Mutations in a minibinder against 2-C-methyl-D-erythritol 2,4-cyclodiphosphate synthase

The site on this bacterial enzyme posed a problem of mixed chemistry. Its largely helical surface set hydrophobic side chains among acidic and basic ones, so a binder had to cover nonpolar patches while accommodating the charges beside them. All structures and binding effects described here were predicted by computation, and none was measured.

Target sequence: MNIRIGNGYDIHRLAQERKLILGGVEISHSLGLLGHSDADVLTHAIMDAMLGALSLGDIGHYFPPSDDKWAGADSLMLLDRVNNLIQEQGWKVGNIDSVVVAERPKLKPHIQKMREKLAAVLQIEPNQVGVKATTNEKLGPVGEEKGICAYAVVLLVVSG

Starting binder, 91 residues: MSYSGLSPKKRKRLLLRLEIRMEIFVRYGPNEKIKKLSRKLLKRLAKGDESVLEYYDLYEDMNKSPEKGKYVLFPEEERERRRRQRRRNLQ

Predicted starting complex, target first:
């Protein structure tokens, strides 16, 4: 079979004095996401899905938090490296679907730009990158605005 | 390579990919020459100068092999090198 599927999940804590970056898009908000990198949970979930589709582990294996080289790293740069890795193994992204779970801010105005940036890095079309947003209905840490999480599913296809 | 024959849609996609790559290289480029080039090209792109696409292959190559950025001649430097070579050939 010339296709493979992977999924990814990531969550980061909301904190003051952090930029909120999702899918490579900086979004104006009073809080941002805390992490060793720029804490882009959507891009991280996508990377984990891509790595998972080939049973290559997760982003922590390739970009350990203990490695100062990645401190403050732009997650789109990390995504590009993961995309190079899967391409070197003869695979490319066929399509992606994803969900960002956040109470605030409203994400709908930013979704198309996220799709465009992710697709540009992955060298695919925006219509191959699904991004959806929902709240957690005020339930749990995400619903209490303590964090934002993301889920992603990726289909890989043989590139040649 | 010339990018003048692209459809407007494809041209826009390549410019966005290049822009993202240049933004990354401002912070993480392989040397100061590339970081400076990336900042200059981003300023040109912000003014609507889409001729920055002539650097697309350079940034793709550097992304796959970052050490290649240490040996890259910029278009201006390549033209100057050719002028010097022509002068030597005339002597």
């Amino acid at each position: 079979m010339n296709i493979r599927i992977g999924n990814g999940y990531d969550i980061h804590r909301l904190a003051q004095e952090r930029k909120l970056i999702l899918g490579g898009v900086e979004i104006s908000h009073s809080l941002g996401l805390l992490g060793h990198s720029d804490a882009d949970v959507l891009t991280h979930a996508i990377m984990d899905a891509m790595l998972g589709a080939l049973s290559l582990g997760d982003i922590g294996h390739y970009f350990p938090p203990s490695d100062d080289k990645w401190a403050g790293a732009d997650s789109l740069m990390l995504l590009d490296r993961v995309n190079n890795l899967i391409q070197e193994q003869g695979w490319k992204v066929g399509n992606i679907d994803s969900v960002v779970v956040a109470e605030r801010p409203k994400l709908k105005p930013h979704i198309q730009k996220m799709r465009e940036k992710l697709a540009a890095v992955l060298q695919i079309e925006p219509n191959q990158v699904g991004v959806k947003a929902t709240t957690n209905e005020k339930l749990g840490p995400v619903g209490e605005e303590k964090g934002i999480c993301a889920y992603a599913v990726v289909l890989l296809v043989v590139s040649g | 390579m010339s990018y003048s024959g692209l459809s407007p849609k494809k041209r826009k996609r390549l410019l966005l990919r290049l822009e993202i790559r240049m933004e990354i290289f401002v912070r993480y480029g392989p040397n100061e020459k590339i970081k400076k080039l990336s900042r200059k090209l981003l300023k040109r792109l912000a003014k609507g100068d889409e001729s920055v696409l002539e650097y697309y292959d350079l940034y793709e190559d550097m992304n796959k092999s970052p050490e290649k950025g240490k040996y890259v001649l910029f278009p201006e430097e390549e033209r100057e090198r050719r002028r010097r070579q022509r002068r030597r050939n005339l002597q």

The starting binder engaged mainly through its first helix. Its L16, I20, I24 and Y28 lay along a target surface formed by L76, M77, E116, K117, A120 and V121. Binder R13 and R21 formed salt bridges with target E125 and D80, respectively, while binder R17 and R27 hydrogen-bonded to the target backbone. From the first strand, binder N63 also hydrogen-bonded to target D80. All mutations were made in the binder, each candidate starting from the best design so far.

1. Benchmarked against the starting design, L16F+R27E ranked lower for predicted binding. Binder L16 had rested on target E116 and A120, and binder R27 had hydrogen-bonded to the backbone of target G72. Glutamate cannot donate such a bond, and phenylalanine needs more room than leucine. The candidate could not be placed reliably on the target, however, and neither mutation could be singled out.

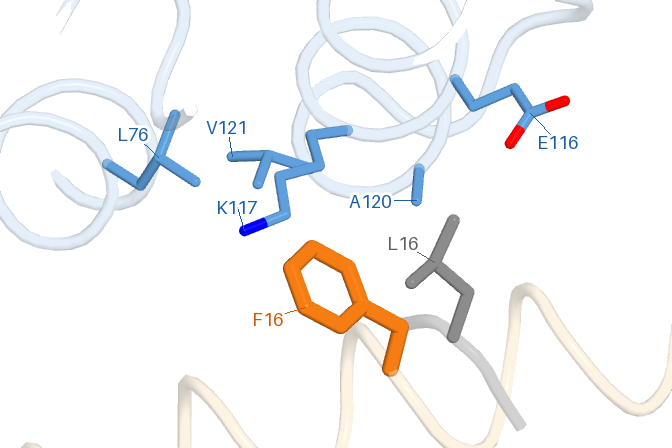
L16F beside target E116, K117 and A120, with the old side chain in gray, the new one in orange and target residues in blue. Throughout, dashed lines are the polar contacts of just the one model drawn; a bond that most other predictions lack is treated as absent in the text.

2. The L16K+I24M candidate was dropped, being predicted to bind worse. It put a charge in place of the leucine lying on target A120 and a more flexible chain in place of the isoleucine on target M77. Either might have loosened the nonpolar face of the helix, but the modelled arrangement was too uncertain to tell.

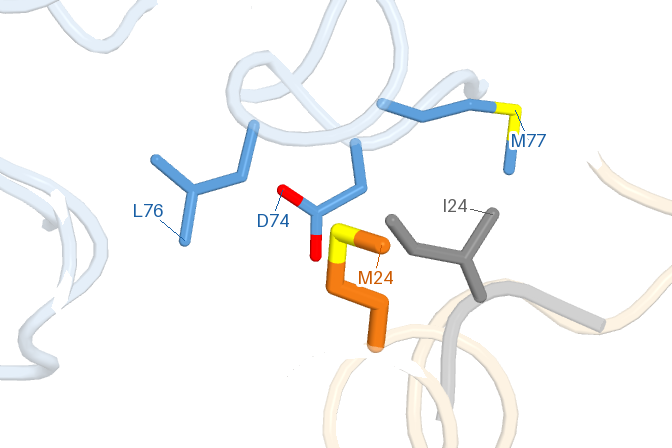
I24M with target D74, L76 and M77.

3. With L16Y+R17L built in, the binder was expected to be a far looser partner. Binder R17 had lain against target A120 and Q123 while hydrogen-bonding to the backbone of target A120 and V121. A leucine side chain cannot make those bonds, and the tyrosine added bulk next door. No dependable binding geometry emerged, and the two effects could not be separated.

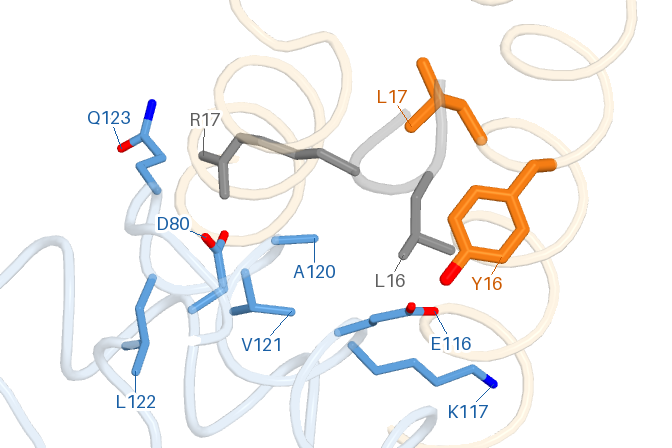
L16Y+R17L, laid onto the earlier design's pose, with target E116, A120, V121 and Q123.

4. For I20L, the prediction was that binding deteriorated. Binder I20 had nestled among target L76, K117 and V121, whereas the leucine candidate had no well-defined position on the target. Since these side chains are isomers that differ in where they branch, the result suggested that this patch required a particular shape as well as hydrophobicity.

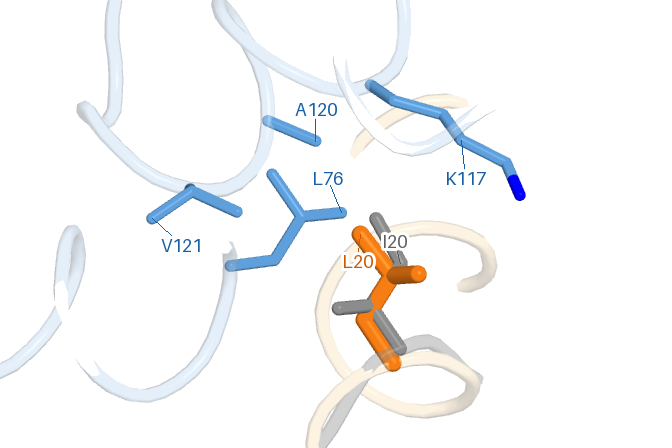
I20L among target L76, K117, A120 and V121.

5. N63D+F74W rendered the binder more potent in predicted binding and became the best design so far. In a binder loop, F74 had made no lasting contact, whereas the larger W74 lay against target R81, an arginine being a common partner for an indole ring. Binder D63 exchanged the asparagine's hydrogen bond to target D80 for one to target N84, although its negative charge now sat near D80. Binder I24 also gained contact with target D80. The improvement could not be assigned to either mutation alone, and both were carried forward.

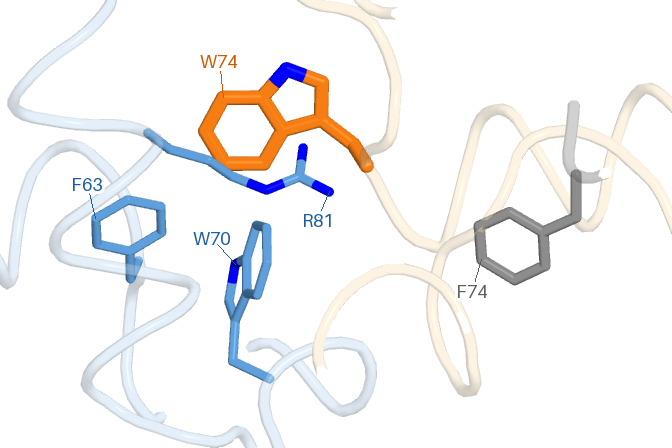
F74W with target F63, W70 and R81, the old binder laid onto the new pose.

6. Set against the best design so far, R17A ranked lower for predicted binding. The alanine still touched target A120 but gave up the arginine's backbone hydrogen bonds and its contact with target Q123. The binder shifted, and its I24 left target D80. Exposed backbone carbonyls suit a long hydrogen-bond donor, so the arginine had probably helped to anchor the helix.

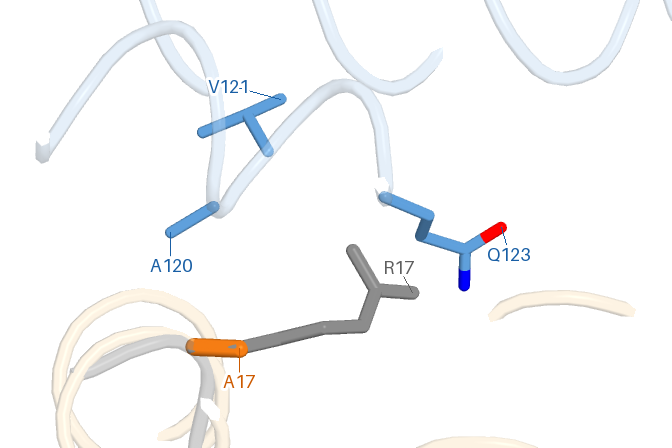
R17A with target A120, V121 and Q123.

7. The I20W+W74Q candidate was predicted to bind far worse and was set aside. It forced a large ring into the space that binder I20 had occupied among target L76, K117 and V121, and removed the ring lying on target R81. Crowding and lost packing were both plausible causes, but no trustworthy complex was obtained to distinguish them.

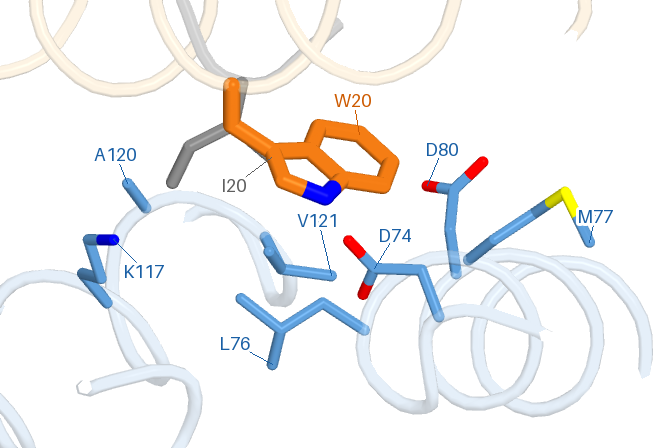
I20W with target L76, M77, K117 and V121.

8. Engineering in I24M+E60V gave what was computed to be a much looser partner. Binder M24 kept the isoleucine's contact with target M77 but not that with target D80. In the binder's third helix, V60 could not replace the hydrogen bond from E60 to target Q123. The binder moved, and its R17 lost the bond to the backbone of target V121. The cost may have come from either mutation or both.

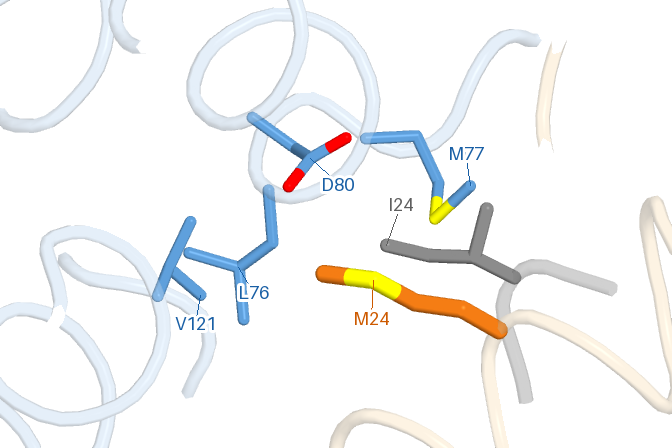
I24M with target L76, M77, D80 and V121.

9. In the case of I20W+R79Q, predicted binding deteriorated sharply. Binder R79, in the fourth helix, had made no persistent target contact, whereas binder I20 had been central to the nonpolar patch. The candidate's placement was unresolved. Suspicion fell on the oversized tryptophan, shared with candidate 7, although it was never tested alone.

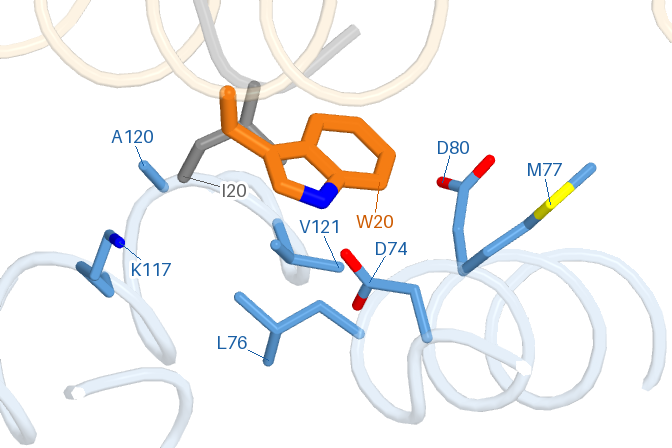
I20W with target L76, D80, K117 and V121.

10. L16F+R17Y left the binder far less potent in predicted binding. Aromatic rings replaced both the leucine lying across target E116, K117 and A120 and the arginine bonded to the backbone of target A120 and V121. Tyrosine can donate a hydrogen bond, but lacks arginine's flexibility and multiple donors. This remained a tentative explanation, as the model settled on no credible arrangement.

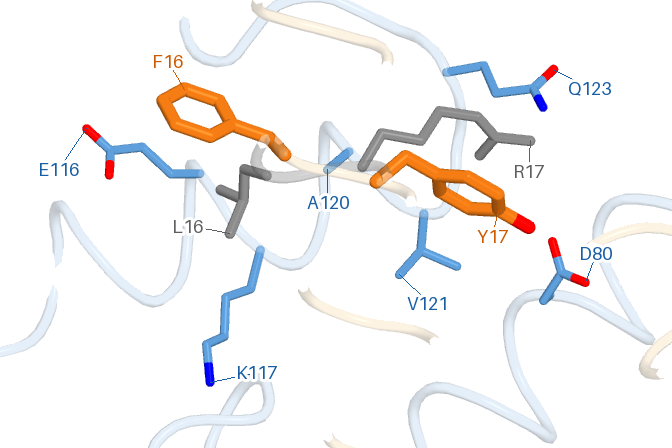
L16F+R17Y with target E116, K117, A120, V121 and Q123.

11. Compared with the best design so far, D63Q+Y71K ranked far lower for predicted binding. Binder Q63 removed the like-charge pairing with target D80 and instead hydrogen-bonded to and lay against that residue, but gave up the bond to target N84. In the second strand, binder K71 lost the tyrosine's packing on target N84. As the binder shifted, its R13, I24 and E60 parted from target P126, D80 and Q123, respectively. A locally attractive bond apparently did not offset these wider losses.

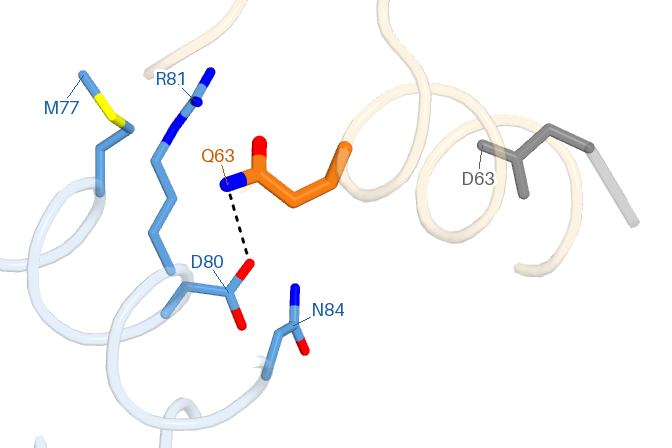
D63Q with target M77, D80, R81 and N84, the old binder laid onto the new pose.

12. The I20V+K70D candidate was dropped, with far worse binding predicted. The shorter binder V20 retained target L76 and V121 but no longer reached target K117. Binder D70 made a backbone hydrogen bond to target R81, where the lysine had had no stable contact. The binder was displaced, its R13 leaving target P126 and its E60 leaving target Q123. Underfilling at position 20 fitted the apparent shape requirement there, but the charge reversal could also have contributed.

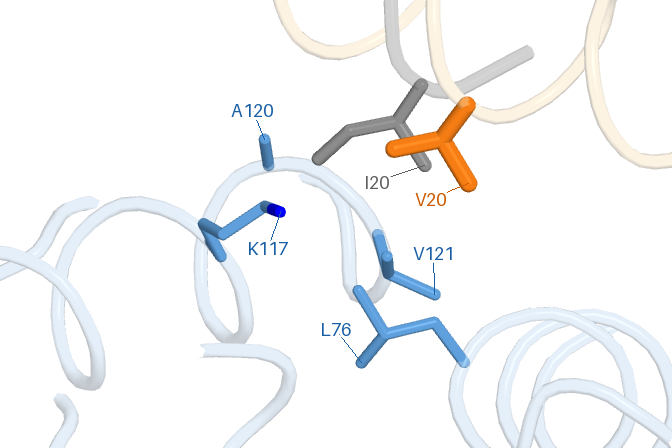
I20V among target L76, K117, A120 and V121.

13. With K64M introduced, the binder was expected to be a far tighter partner, and this became the best design so far. Binder K64, in the first strand, had made no consistent contact, whereas M64 packed against target W70, M77 and R81. An uncharged, flexible chain probably suited this nonpolar patch better than a lysine, which would have brought positive charge close to target R81. The binder settled into a new position, with its P66 on target W70 and its D63 in a salt bridge with target R81. The gain came despite binder D63 approaching acidic target E88, and despite binder R13, I24 and E60 losing target P126, D80 and Q123, respectively.

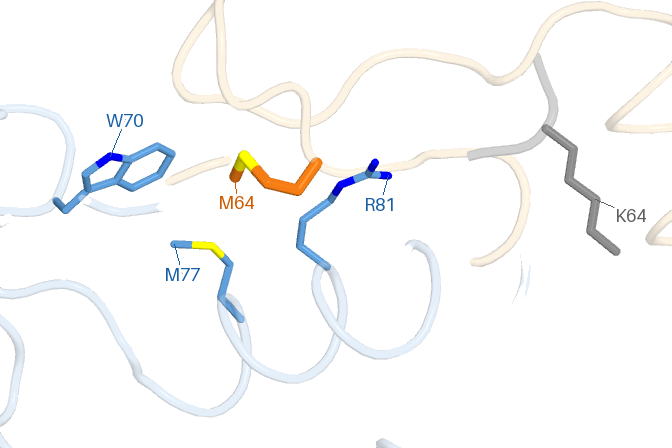
K64M with target W70, M77 and R81, the old binder laid onto the new pose.

14. The computed result for D63E+G69F was a steep deterioration in binding. Binder E63 kept the aspartate's charge but held neither its salt bridge to target R81 nor its hydrogen bond to target N84. Binder G69 had only grazed target K69 and W70, and the phenylalanine found no stable contact. Binder M64 also lost target W70, binder Y71 lost target M77, and binder R27 lost its bond to the backbone of target A71. Added length or bulk may have unsettled the strands, though neither mutation was isolated.

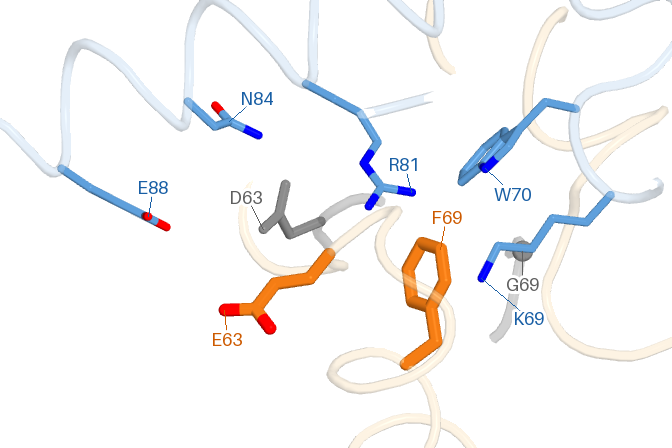
D63E+G69F with target K69, W70, R81, N84 and E88.

15. W74T made the binder much less potent in predicted binding. Binder W74 had by now come to rest on target N84, whereas the small threonine made no sustained contact. Binder D63 also lost its links to target R81 and N84, while moving away from target E88. The large ring therefore seemed to support the neighboring polar network as well as supplying its own packing.

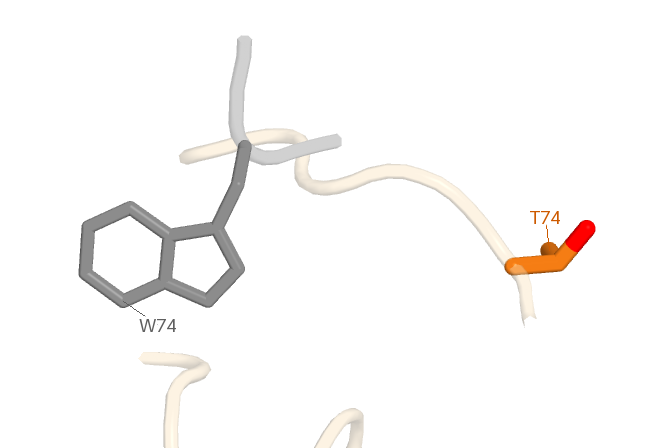
W74T, with the old binder laid onto the new pose and no target residue close enough to be drawn.

16. Benchmarked against the best design so far, R17L ranked far lower for predicted binding. Leucine could not reproduce the arginine's bonds to the backbone of target A120 and V121, and the candidate could not be positioned with confidence. Together with R17A, this suggested that nonpolar contact alone was insufficient here.

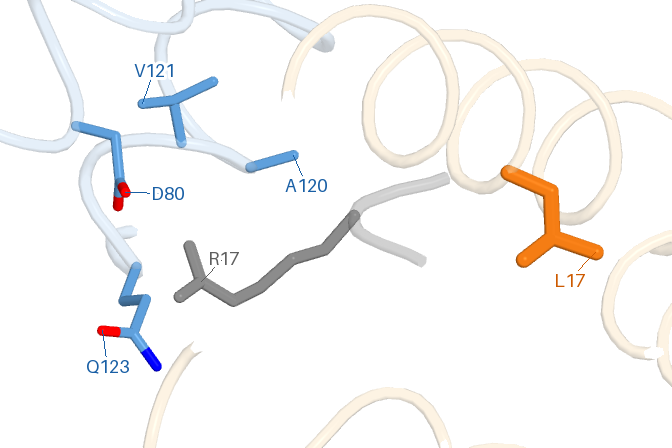
R17L, laid onto the earlier design's pose, with target D80, A120, V121 and Q123.

The best design overall was candidate 13, which carried N63D+K64M+F74W. It was predicted to bind far better than the starting design, through a confidently modelled interface.

Final sequence: MSYSGLSPKKRKRLLLRLEIRMEIFVRYGPNEKIKKLSRKLLKRLAKGDESVLEYYDLYEDMDMSPEKGKYVLWPEEERERRRRQRRRNLQ

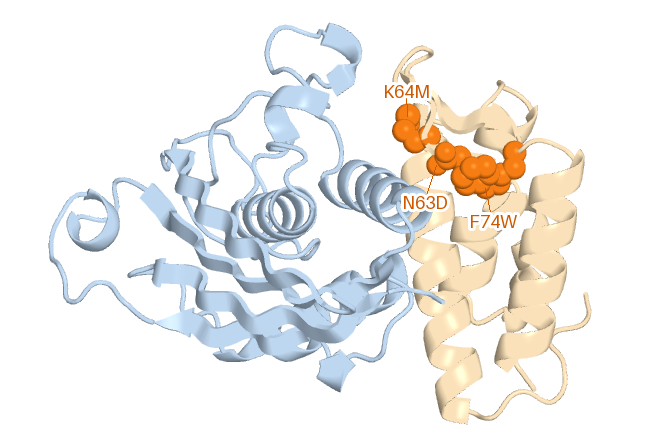
The final complex, with the target in pale blue, the binder in pale orange and the side chains that differ from the start as orange spheres.

For this target, the predictions favored keeping the binder's first helix intact. The clearest needs were an isoleucine at position 20, fitted among target L76, K117 and V121, and an arginine at 17, bonded to the backbone of target A120 and V121. Binder L16, I24 and Y28 completed the packing, flanked by polar contacts from R13, R21 and R27, although none of these was tested individually.

Beyond the helix, the predictions favored a flexible nonpolar chain at binder position 64, against target W70, M77 and R81, and a large aromatic ring at 74, on target N84. The best design also had a short acidic side chain at 63, linking target R81 and N84 despite nearby acids, and a tyrosine at 71 engaging target M77 and D80. The predictions argued against reshaping position 20, removing the donors at 17, or shrinking 74. On the weaker evidence of paired mutations, they also disfavored aromatic or charged residues at 16, methionine at 24 and longer side chains at 63.